Nanobody variants against a Coprobacter sigma factor

A tryptophan, set between phenylalanines and acidic side chains, marks a largely helical site on the target, an ECF-subfamily RNA polymerase sigma-70 factor from Coprobacter. All structures and binding effects described here are computed rather than measured.

Target sequence: MQADELLIEISENNSQKAFKLLFESYYPSLCIFGRRYIESEEVVEDVVQDVFTSLWENRHRINIETSAKNYLITMTRNFCLNYLQRNRIEQNYIQGKMTNPFEIGSNDLEEVVLFSELKSLMIETLKTLPFEYQQVFIMSRFENKNYREIAETLGISVKSVERYKMRTEMKLRENLQDYISIMIIVMIIQILAEMNH

Starting nanobody: DVQLVESGGGLVQPGGSLRLSCAASGFTLNDYNSGWFRQAPGKEREFIGAIMRNDDFTFYAVSVKGRFTISRDNSKNTLYLQMNSLRPEDTAVYYCAARLYDPRLGAHVKSYWGQGTLVTVSS

Predicted structure:
């Protein structure tokens, strides 16, 4: 189910199922996005949680003409900026280690969980990379920004954006290769099923 | 006088079940978005799930979906976490929280946290 359809179902039909799917799909990516503004992972998670509870409470006021992904990004940005305006953030924390070593694999082998597990492993891998690498990946793949937009946002050269994206994708391929054969098999079965109807 | 107190933690074998309670005093729990968090040793706090204020709507992190269930009993002013099919990875200190957030101000109006209860899943 695409994000735009989920947002419509939430807003127009009070669909708790659509909300849960939207939350599960976007919560981790929005947390990585929010780290652009707020260095504490715990605070970012609290803020993004508040984005989703506010989305539900105000669902009947949602303007459906924008993409659901862009809507969520805009909400998260605004919530983060409002947090910063109200609460001062110490500068030395921004310059220090932004990520802790993090190697939790929660392995849940239920049918629906295979795609969830791959997404979780991808997110965990991203969290092991330098902050700028994570942001370049999110801006490129989640926000669909081009290299110039990313470079302007991060205050780095376009060449650095290209290098960071390449290194991030190499690390992702390296860490996910054990799951690639499983995902290929699942994808082949799903494609064959859809071709046959 | 405002307090959240978790209870029900303990040692349990893999595959087992455990029910945590979070009793609120000094405020009405149903007026807040309430939920559970956990923190494993040496790791950052992880969101588990929440129940919306004035509503029975619950939602969960992917890591616990289908295994954990949140409920609230307004007559007892108590939040519950039913944990089934427990795994060693669920070993953590579990915290309940009640939060009321105003997005226009960018800050939480009220945020209450319990002191935590330890759950150990070990064979």
């Amino acid at each position: 189910m695409q994000a735009d359809e989920l947002l419509i179902e939430i807003s127009e039909n009070n669909s708790q199922k659509a909300f849960k799917l939207l939350f599960e799909s976007y919560y981790p990516s929005l947390c990585i996005f929010g780290r652009r503004y707020i260095e504490s992972e715990e605070v970012v998670e609290d803020v993004v949680q508040d984005v989703f509870t506010s989305l539900w409470e105000n669902r009947h006021r949602i303007n459906i003409e924008t993409s659901a992904k862009n809507y969520l990004i805009t909400m998260t940005r605004n919530f983060c900026l409002n947090y910063l305006q109200r609460n001062r953030i110490e500068q030395n924390y921004i310059q220090g280690k932004m990520t802790n070593p993090f190697e939790i694999g929660s392995n849940d082998l239920e049918e629906v969980v295979l795609f969830s597990e791959l997404k979780s492993l991808m997110i965990e891998t991203l969290k092991t990379l330098p902050f700028e690498y994570q942001q370049v990946f999110i801006m490129s793949r989640f926000e669909n920004k081009n290299y110039r937009e990313i470079a302007e946002t991060l205050g780095i050269s376009v060449k650095s954006v290209e290098r960071y994206k390449m290194r991030t994708e190499m690390k992702l391929r390296e860490n996910l290769q054990d799951y690639i054969s499983i995902m290929i098999i699942v994808m082949i079965i799903q494609i064959l099923a859809e071709m046959n109807h | 006088d405002v307090q959240l107190v978790e209870s029900g933690g303990g040692l349990v074998q893999p595959g087992g079940s455990l029910r945590l309670s979070c009793a609120a005093s000094g405020f009405t729990l149903n007026d807040y978005n309430s939920g559970w968090f956990r923190q494993a040793p040496g790791k950052e706090r992880e969101f588990i799930g929440a129940i919306m204020r004035n509503d029975d709507f619950t939602f969960y992190a992917v890591s616990v979906k289908g295994r954990f269930t949140i409920s609230r009993d307004n007559s007892k002013n108590t939040l519950y976490l039913q944990m089934n099919s427990l795994r060693p990875e669920d070993t953590a200190v579990y915290y309940c929280a009640a939060r009321l957030y105003d997005p226009r101000l960018g800050a939480h109006v009220k945020s209450y946290w319990g002191q935590g209860t330890l759950v150990t899943v070990s064979s």

That tryptophan is target W56. The binder's CDR2 loop covers it and nearby F19 and F23, while CDR3 reaches target D50 and F79. Numbering is sequential along each chain and follows no antibody scheme. Every substitution is in the binder, and each variant is compared with its parent, the best design so far.

Does F57→L with Y101→F improve, impair or maintain binding?

Result: It likely impairs predicted binding. Binder F57 lies against target Q16, F19, K20 and W56, and binder Y101 against target D50 and F79. The variant has no reliable pose, so losing either the ring at 57 or the hydroxyl at 101 may matter.

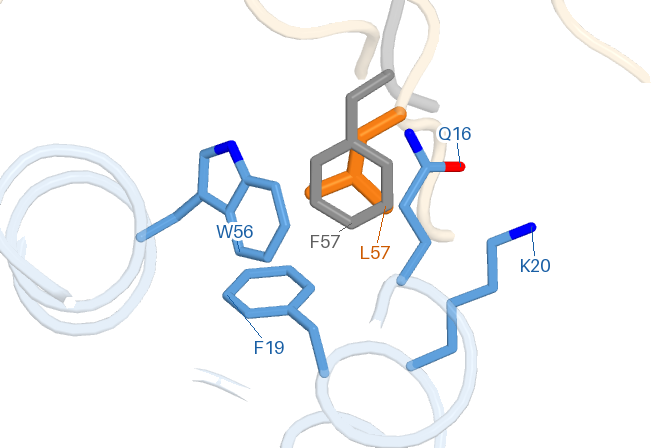
F57→L beside target Q16, F19, K20 and W56, with the old side chain gray, the new one orange and target residues blue. Each close-up shows one of several predicted models, with close polar atoms joined by dashes; a bond that most other predictions lack is treated as absent in the text.

Does Y101→W with P103→G tend to improve or spoil binding?

Result: It tends to spoil modelled binding. Both original residues touch target F79, and the backbone of binder P103 hydrogen-bonds to target N82. Glycine may loosen the loop, but the variant's placement is uncertain and neither substitution is tested alone.

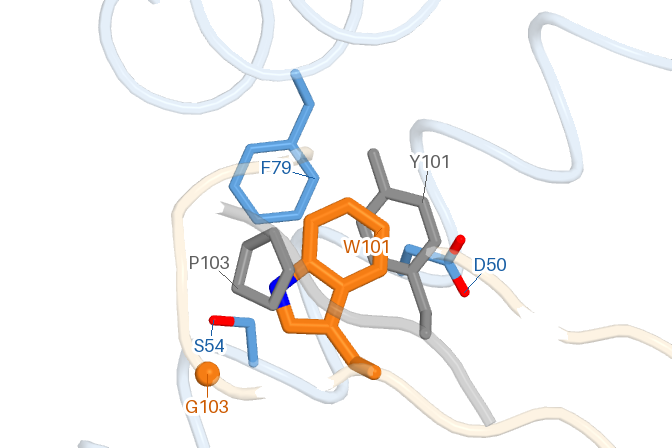
Y101→W and P103→G beside target D50, S54 and F79.

Where does G106→N with A107→R stand relative to the parent?

Result: Far ahead in predicted binding, and it becomes the parent. Binder G106 only grazes the target, whereas N106 hydrogen-bonds to target S54 and N58 and meets F79. Binder R107 keeps alanine's contact with target R86, despite their like charges, and also reaches acidic D50. The pose shifts, moving binder Y101 from target D50 to T53 and E57. The new polar contacts plausibly help, though the credit belongs to the pair.

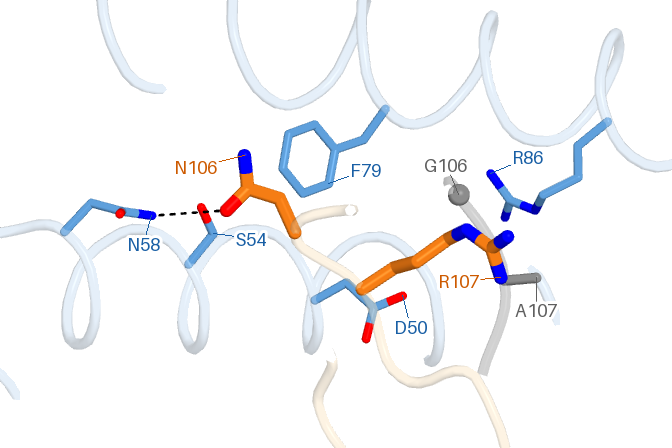
G106→N and A107→R beside target D50, S54, N58, F79 and R86, with the old binder laid onto the new pose.

Does D55→E with Y101→W reduce affinity?

Result: No, it raises predicted affinity, and both substitutions carry forward. Binder D55 only brushes target Q16, while the longer E55 hydrogen-bonds to target W56. Binder W101 keeps tyrosine's contacts with target T53 and E57 and adds D50 and S54, probably because its larger ring covers more helix. Its earlier loss alongside P103→G suggests that the accompanying substitution or the pose matters.

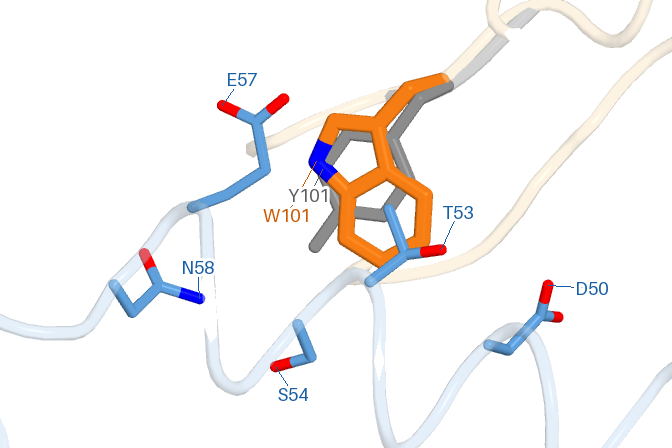
Y101→W beside target D50, T53, S54, E57 and N58.

Is F59→Y with N106→I likely to improve, impair or maintain binding?

Result: It is predicted to impair binding severely. Isoleucine cannot make the side-chain hydrogen bonds to target S54 and N58, and tyrosine brings a hydroxyl to a ring facing hydrophobic target F19 and F23. Either could hurt, but no dependable pose emerges.

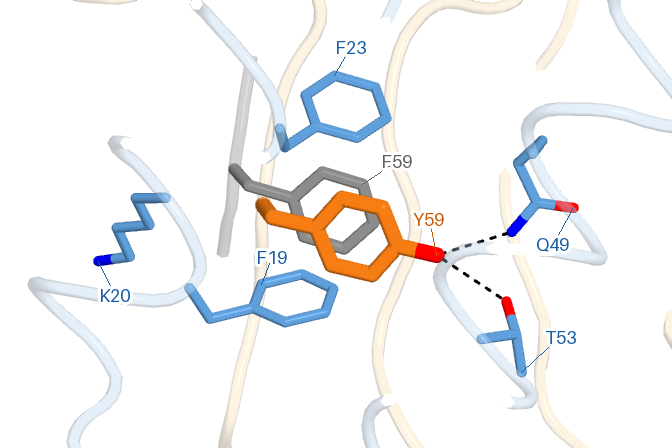
F59→Y beside target F19, K20, F23, Q49 and T53.

Does N106→H with R107→L tend to help or spoil binding?

Result: It spoils computed binding badly. Binder H106 still hydrogen-bonds to target S54 and N58 and also touches F79, while binder L107 stays against target R86 without the charge repulsion. These contacts do not explain the loss.

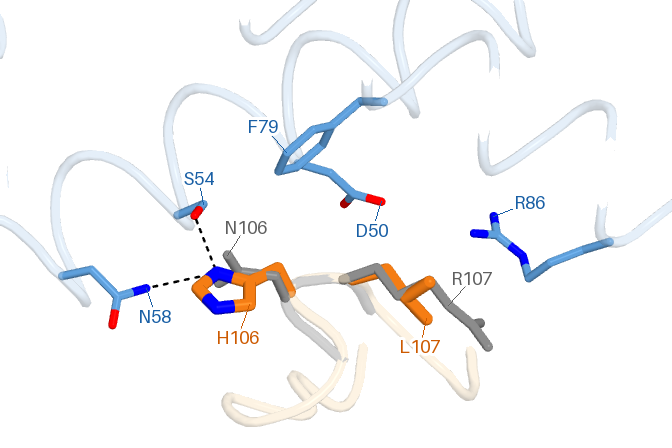
N106→H and R107→L beside target D50, S54, N58, F79 and R86.

Where does E55→Y with W101→Y rank against the parent?

Result: Far behind in predicted binding. The variant gives up the glutamate that bonds to target W56 and the broad ring spanning target D50, T53, S54 and E57. The two tyrosines cannot be placed with confidence.

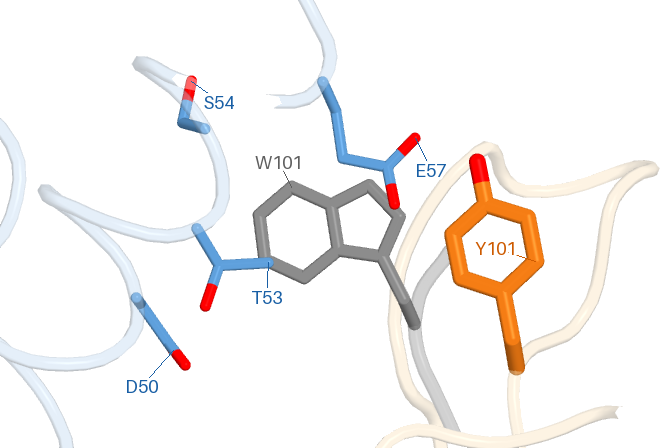
W101→Y beside target D50, T53, S54 and E57, with the variant laid onto the parent's pose.

Does R99→A with N106→Y lower affinity?

Result: Yes, predicted affinity falls sharply. Binder R99 hydrogen-bonds to target Q49, and binder N106 to target S54 and N58. Alanine has no polar side chain and tyrosine may be too long to stand in for asparagine, though the new pose is unresolved.

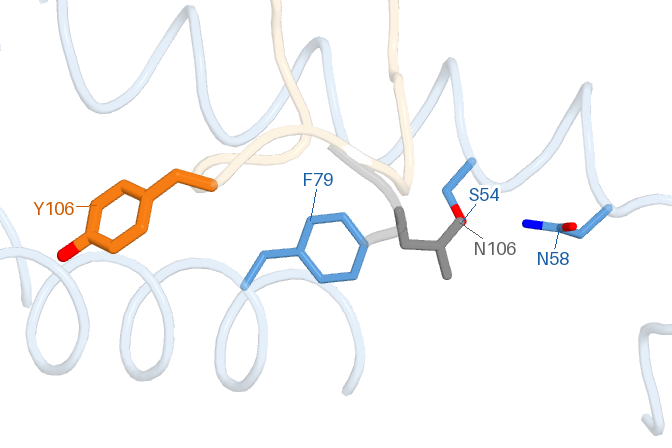
N106→Y beside target S54, N58 and F79, with the variant laid onto the parent's pose.

Would R53→E with R107→S improve, impair or maintain binding?

Result: It is expected to impair binding greatly. Binder R53 forms a salt bridge with target E57, which glutamate would probably repel, and serine offers less surface to target R86. No trustworthy pose is available to check either idea.

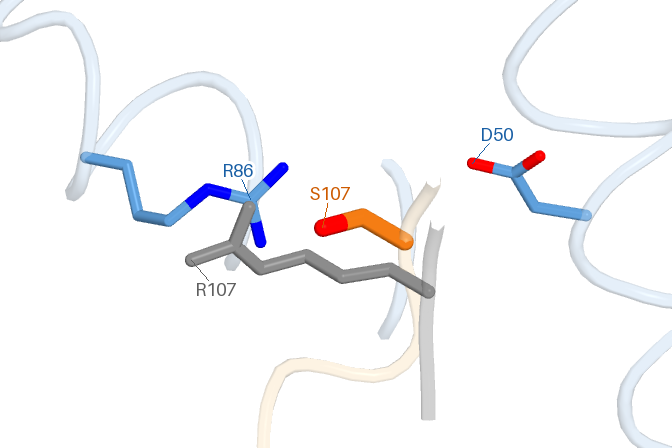
R107→S beside target D50 and R86.

Does N106→G with R107→Y tend to strengthen or spoil binding?

Result: It spoils modelled binding by a wide margin. Binder G106 makes no lasting contact, so the bonds to target S54 and N58 disappear. In a shifted pose, binder Y107 leaves target R86 for M75, N78, F79 and N82, and binder R99 loses its bond to target Q49. The new contacts, including hydrogen bonds to target N78 and N82, apparently fail to compensate.

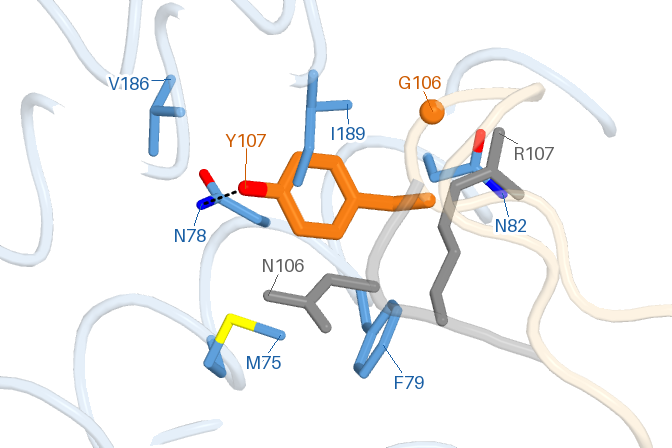
R107→Y and N106→G beside target M75, N78, F79 and N82, with the old binder laid onto the new pose.

How does F57→M with R107→E compare with the parent?

Result: It falls behind in predicted binding. Binder M57 keeps target Q16, F19 and W56 but loses K20. Binder E107 gains a salt bridge with target R86 yet sits near target D50, so reversing the charge may simply exchange one repulsion for another.

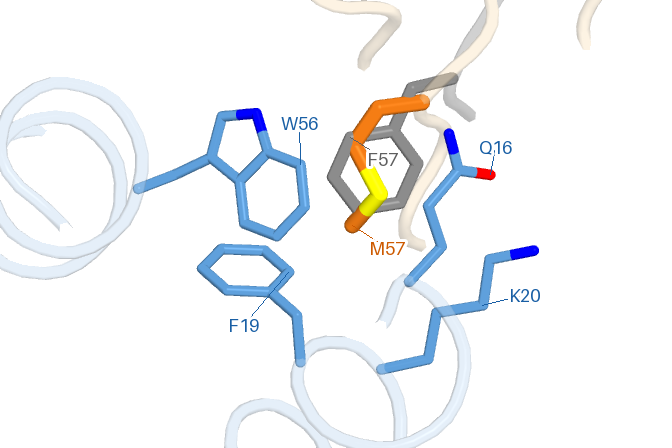
F57→M beside target Q16, F19, K20 and W56.

Does R53→Y with F57→I reduce affinity?

Result: Yes, computed affinity drops steeply. Binder Y53 touches and hydrogen-bonds to target E57 but cannot keep the salt bridge, while binder I57 no longer reaches target K20. Binder V62 also loses touch with target E24. The missing charge and the missing ring at 57 may both contribute.

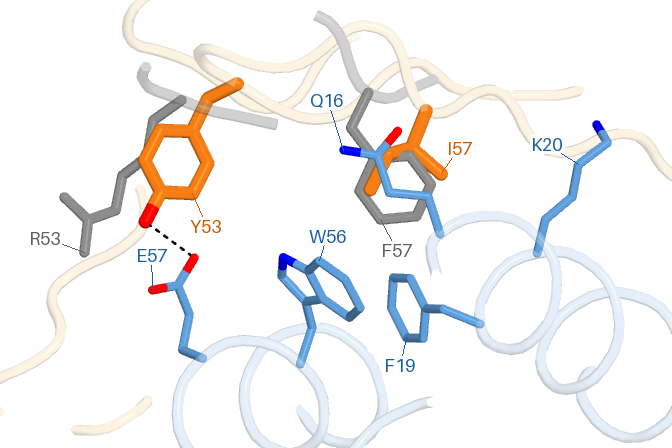
F57→I and R53→Y beside target Q16, F19, K20, W56 and E57.

Does N33→T with F57→Y improve, impair or preserve binding?

Result: It likely impairs predicted binding heavily. Binder N33, in CDR1, only skims target T53, whereas binder F57 nestles against target F19 and W56. A hydroxyl may suit that patch poorly, but the pose is uncertain and threonine could share the blame.

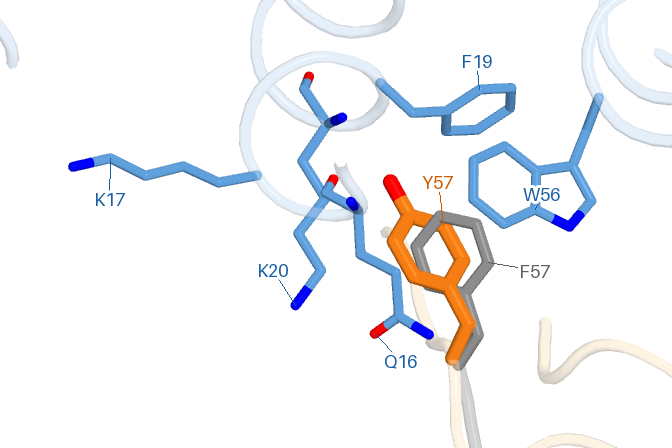
F57→Y beside target Q16, K17, F19, K20 and W56, with the variant laid onto the parent's pose.

Does D56→N with H108→R tend to improve or spoil binding?

Result: It spoils predicted binding severely. Binder position 56 hardly reaches target Q16 with either residue. Binder H108 hydrogen-bonds to target D50 and rests against T53, while arginine forms a salt bridge with D50 but loses T53. Histidine's compact fit may matter more than added charge.

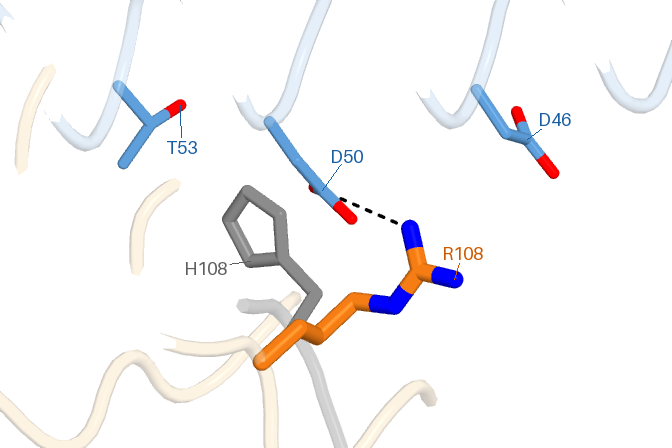
H108→R beside target D46, D50 and T53.

Where does M52→F with E55→V stand against the parent?

Result: Far behind in modelled binding. Binder M52 touches target T53 and W56, whereas phenylalanine keeps T53 and trades W56 for the target's F19, F23 and F52. Binder V55 meets target Q16 and W56 without glutamate's hydrogen bond. Framework contacts also rearrange, with binder F37 leaving target Q49, so the bulkier ring may disturb the wider fit.

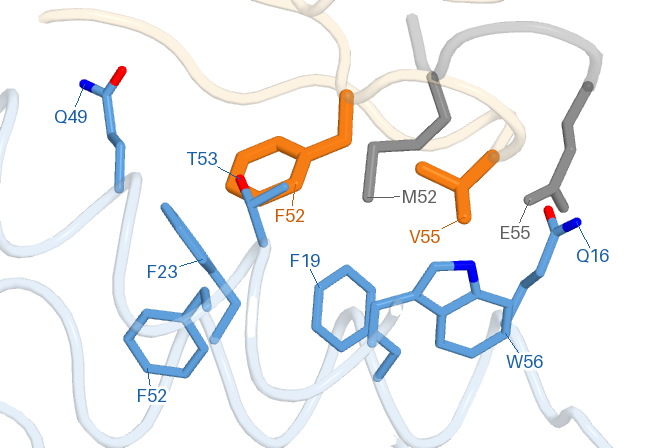
M52→F and E55→V beside target Q16, F19, F23, F52, T53 and W56.

Does R99→Q with H108→L weaken affinity?

Result: Yes, predicted affinity is much lower. Binder R99 and H108 hydrogen-bond to target Q49 and D50, respectively. Glutamine is shorter and uncharged, and leucine's side chain cannot hydrogen-bond, so both links may be lost, although the variant has no convincing pose.

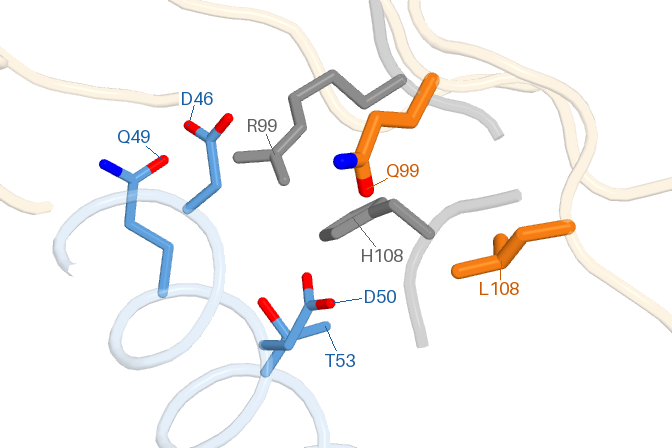
R99→Q and H108→L beside target D46, Q49, D50 and T53, with the variant laid onto the parent's pose.

The best design overall carries D55→E, Y101→W, G106→N and A107→R. Its predicted binding is far better than the start's, and its interface is modelled with confidence.

Final sequence: DVQLVESGGGLVQPGGSLRLSCAASGFTLNDYNSGWFRQAPGKEREFIGAIMRNEDFTFYAVSVKGRFTISRDNSKNTLYLQMNSLRPEDTAVYYCAARLWDPRLNRHVKSYWGQGTLVTVSS

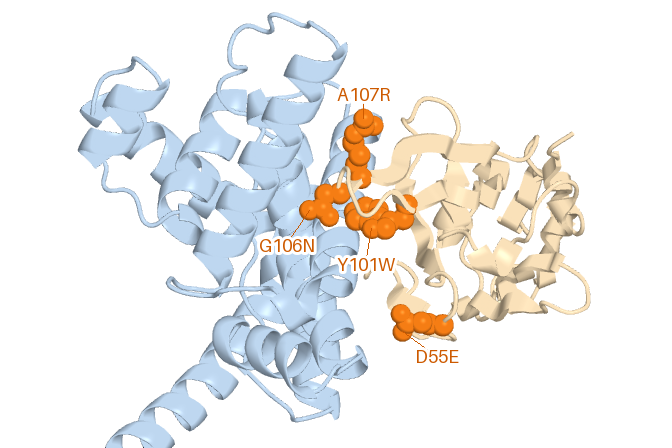
The whole final complex, with the target pale blue, the binder pale orange and side chains that differ from the start as orange spheres.

In CDR2, the predictions favor hydrophobic M52, F57 and F59 over the target's F19, F23 and W56 patch. At its edge, they favor binder E55 accepting a hydrogen bond from target W56 and positive binder R53 pairing with target E57. In the unvaried framework, binder R45 and K65 form salt bridges with target D46 and E24.

In CDR3, they favor a broad tryptophan at 101 against the target helix from D50 to E57, a small polar asparagine at 106 for target S54 and N58, and arginine at 107 beside target R86. Binder R99 and H108 supply hydrogen bonds to target Q49 and D50.

Because substitutions come in pairs, each single-position preference is an inference. Overall, the predictions argue against replacing the CDR2 phenylalanines, removing the charge at binder 53, or trading polar contacts for hydrophobic bulk. A new salt bridge or a relieved repulsion is not enough to expect tighter binding.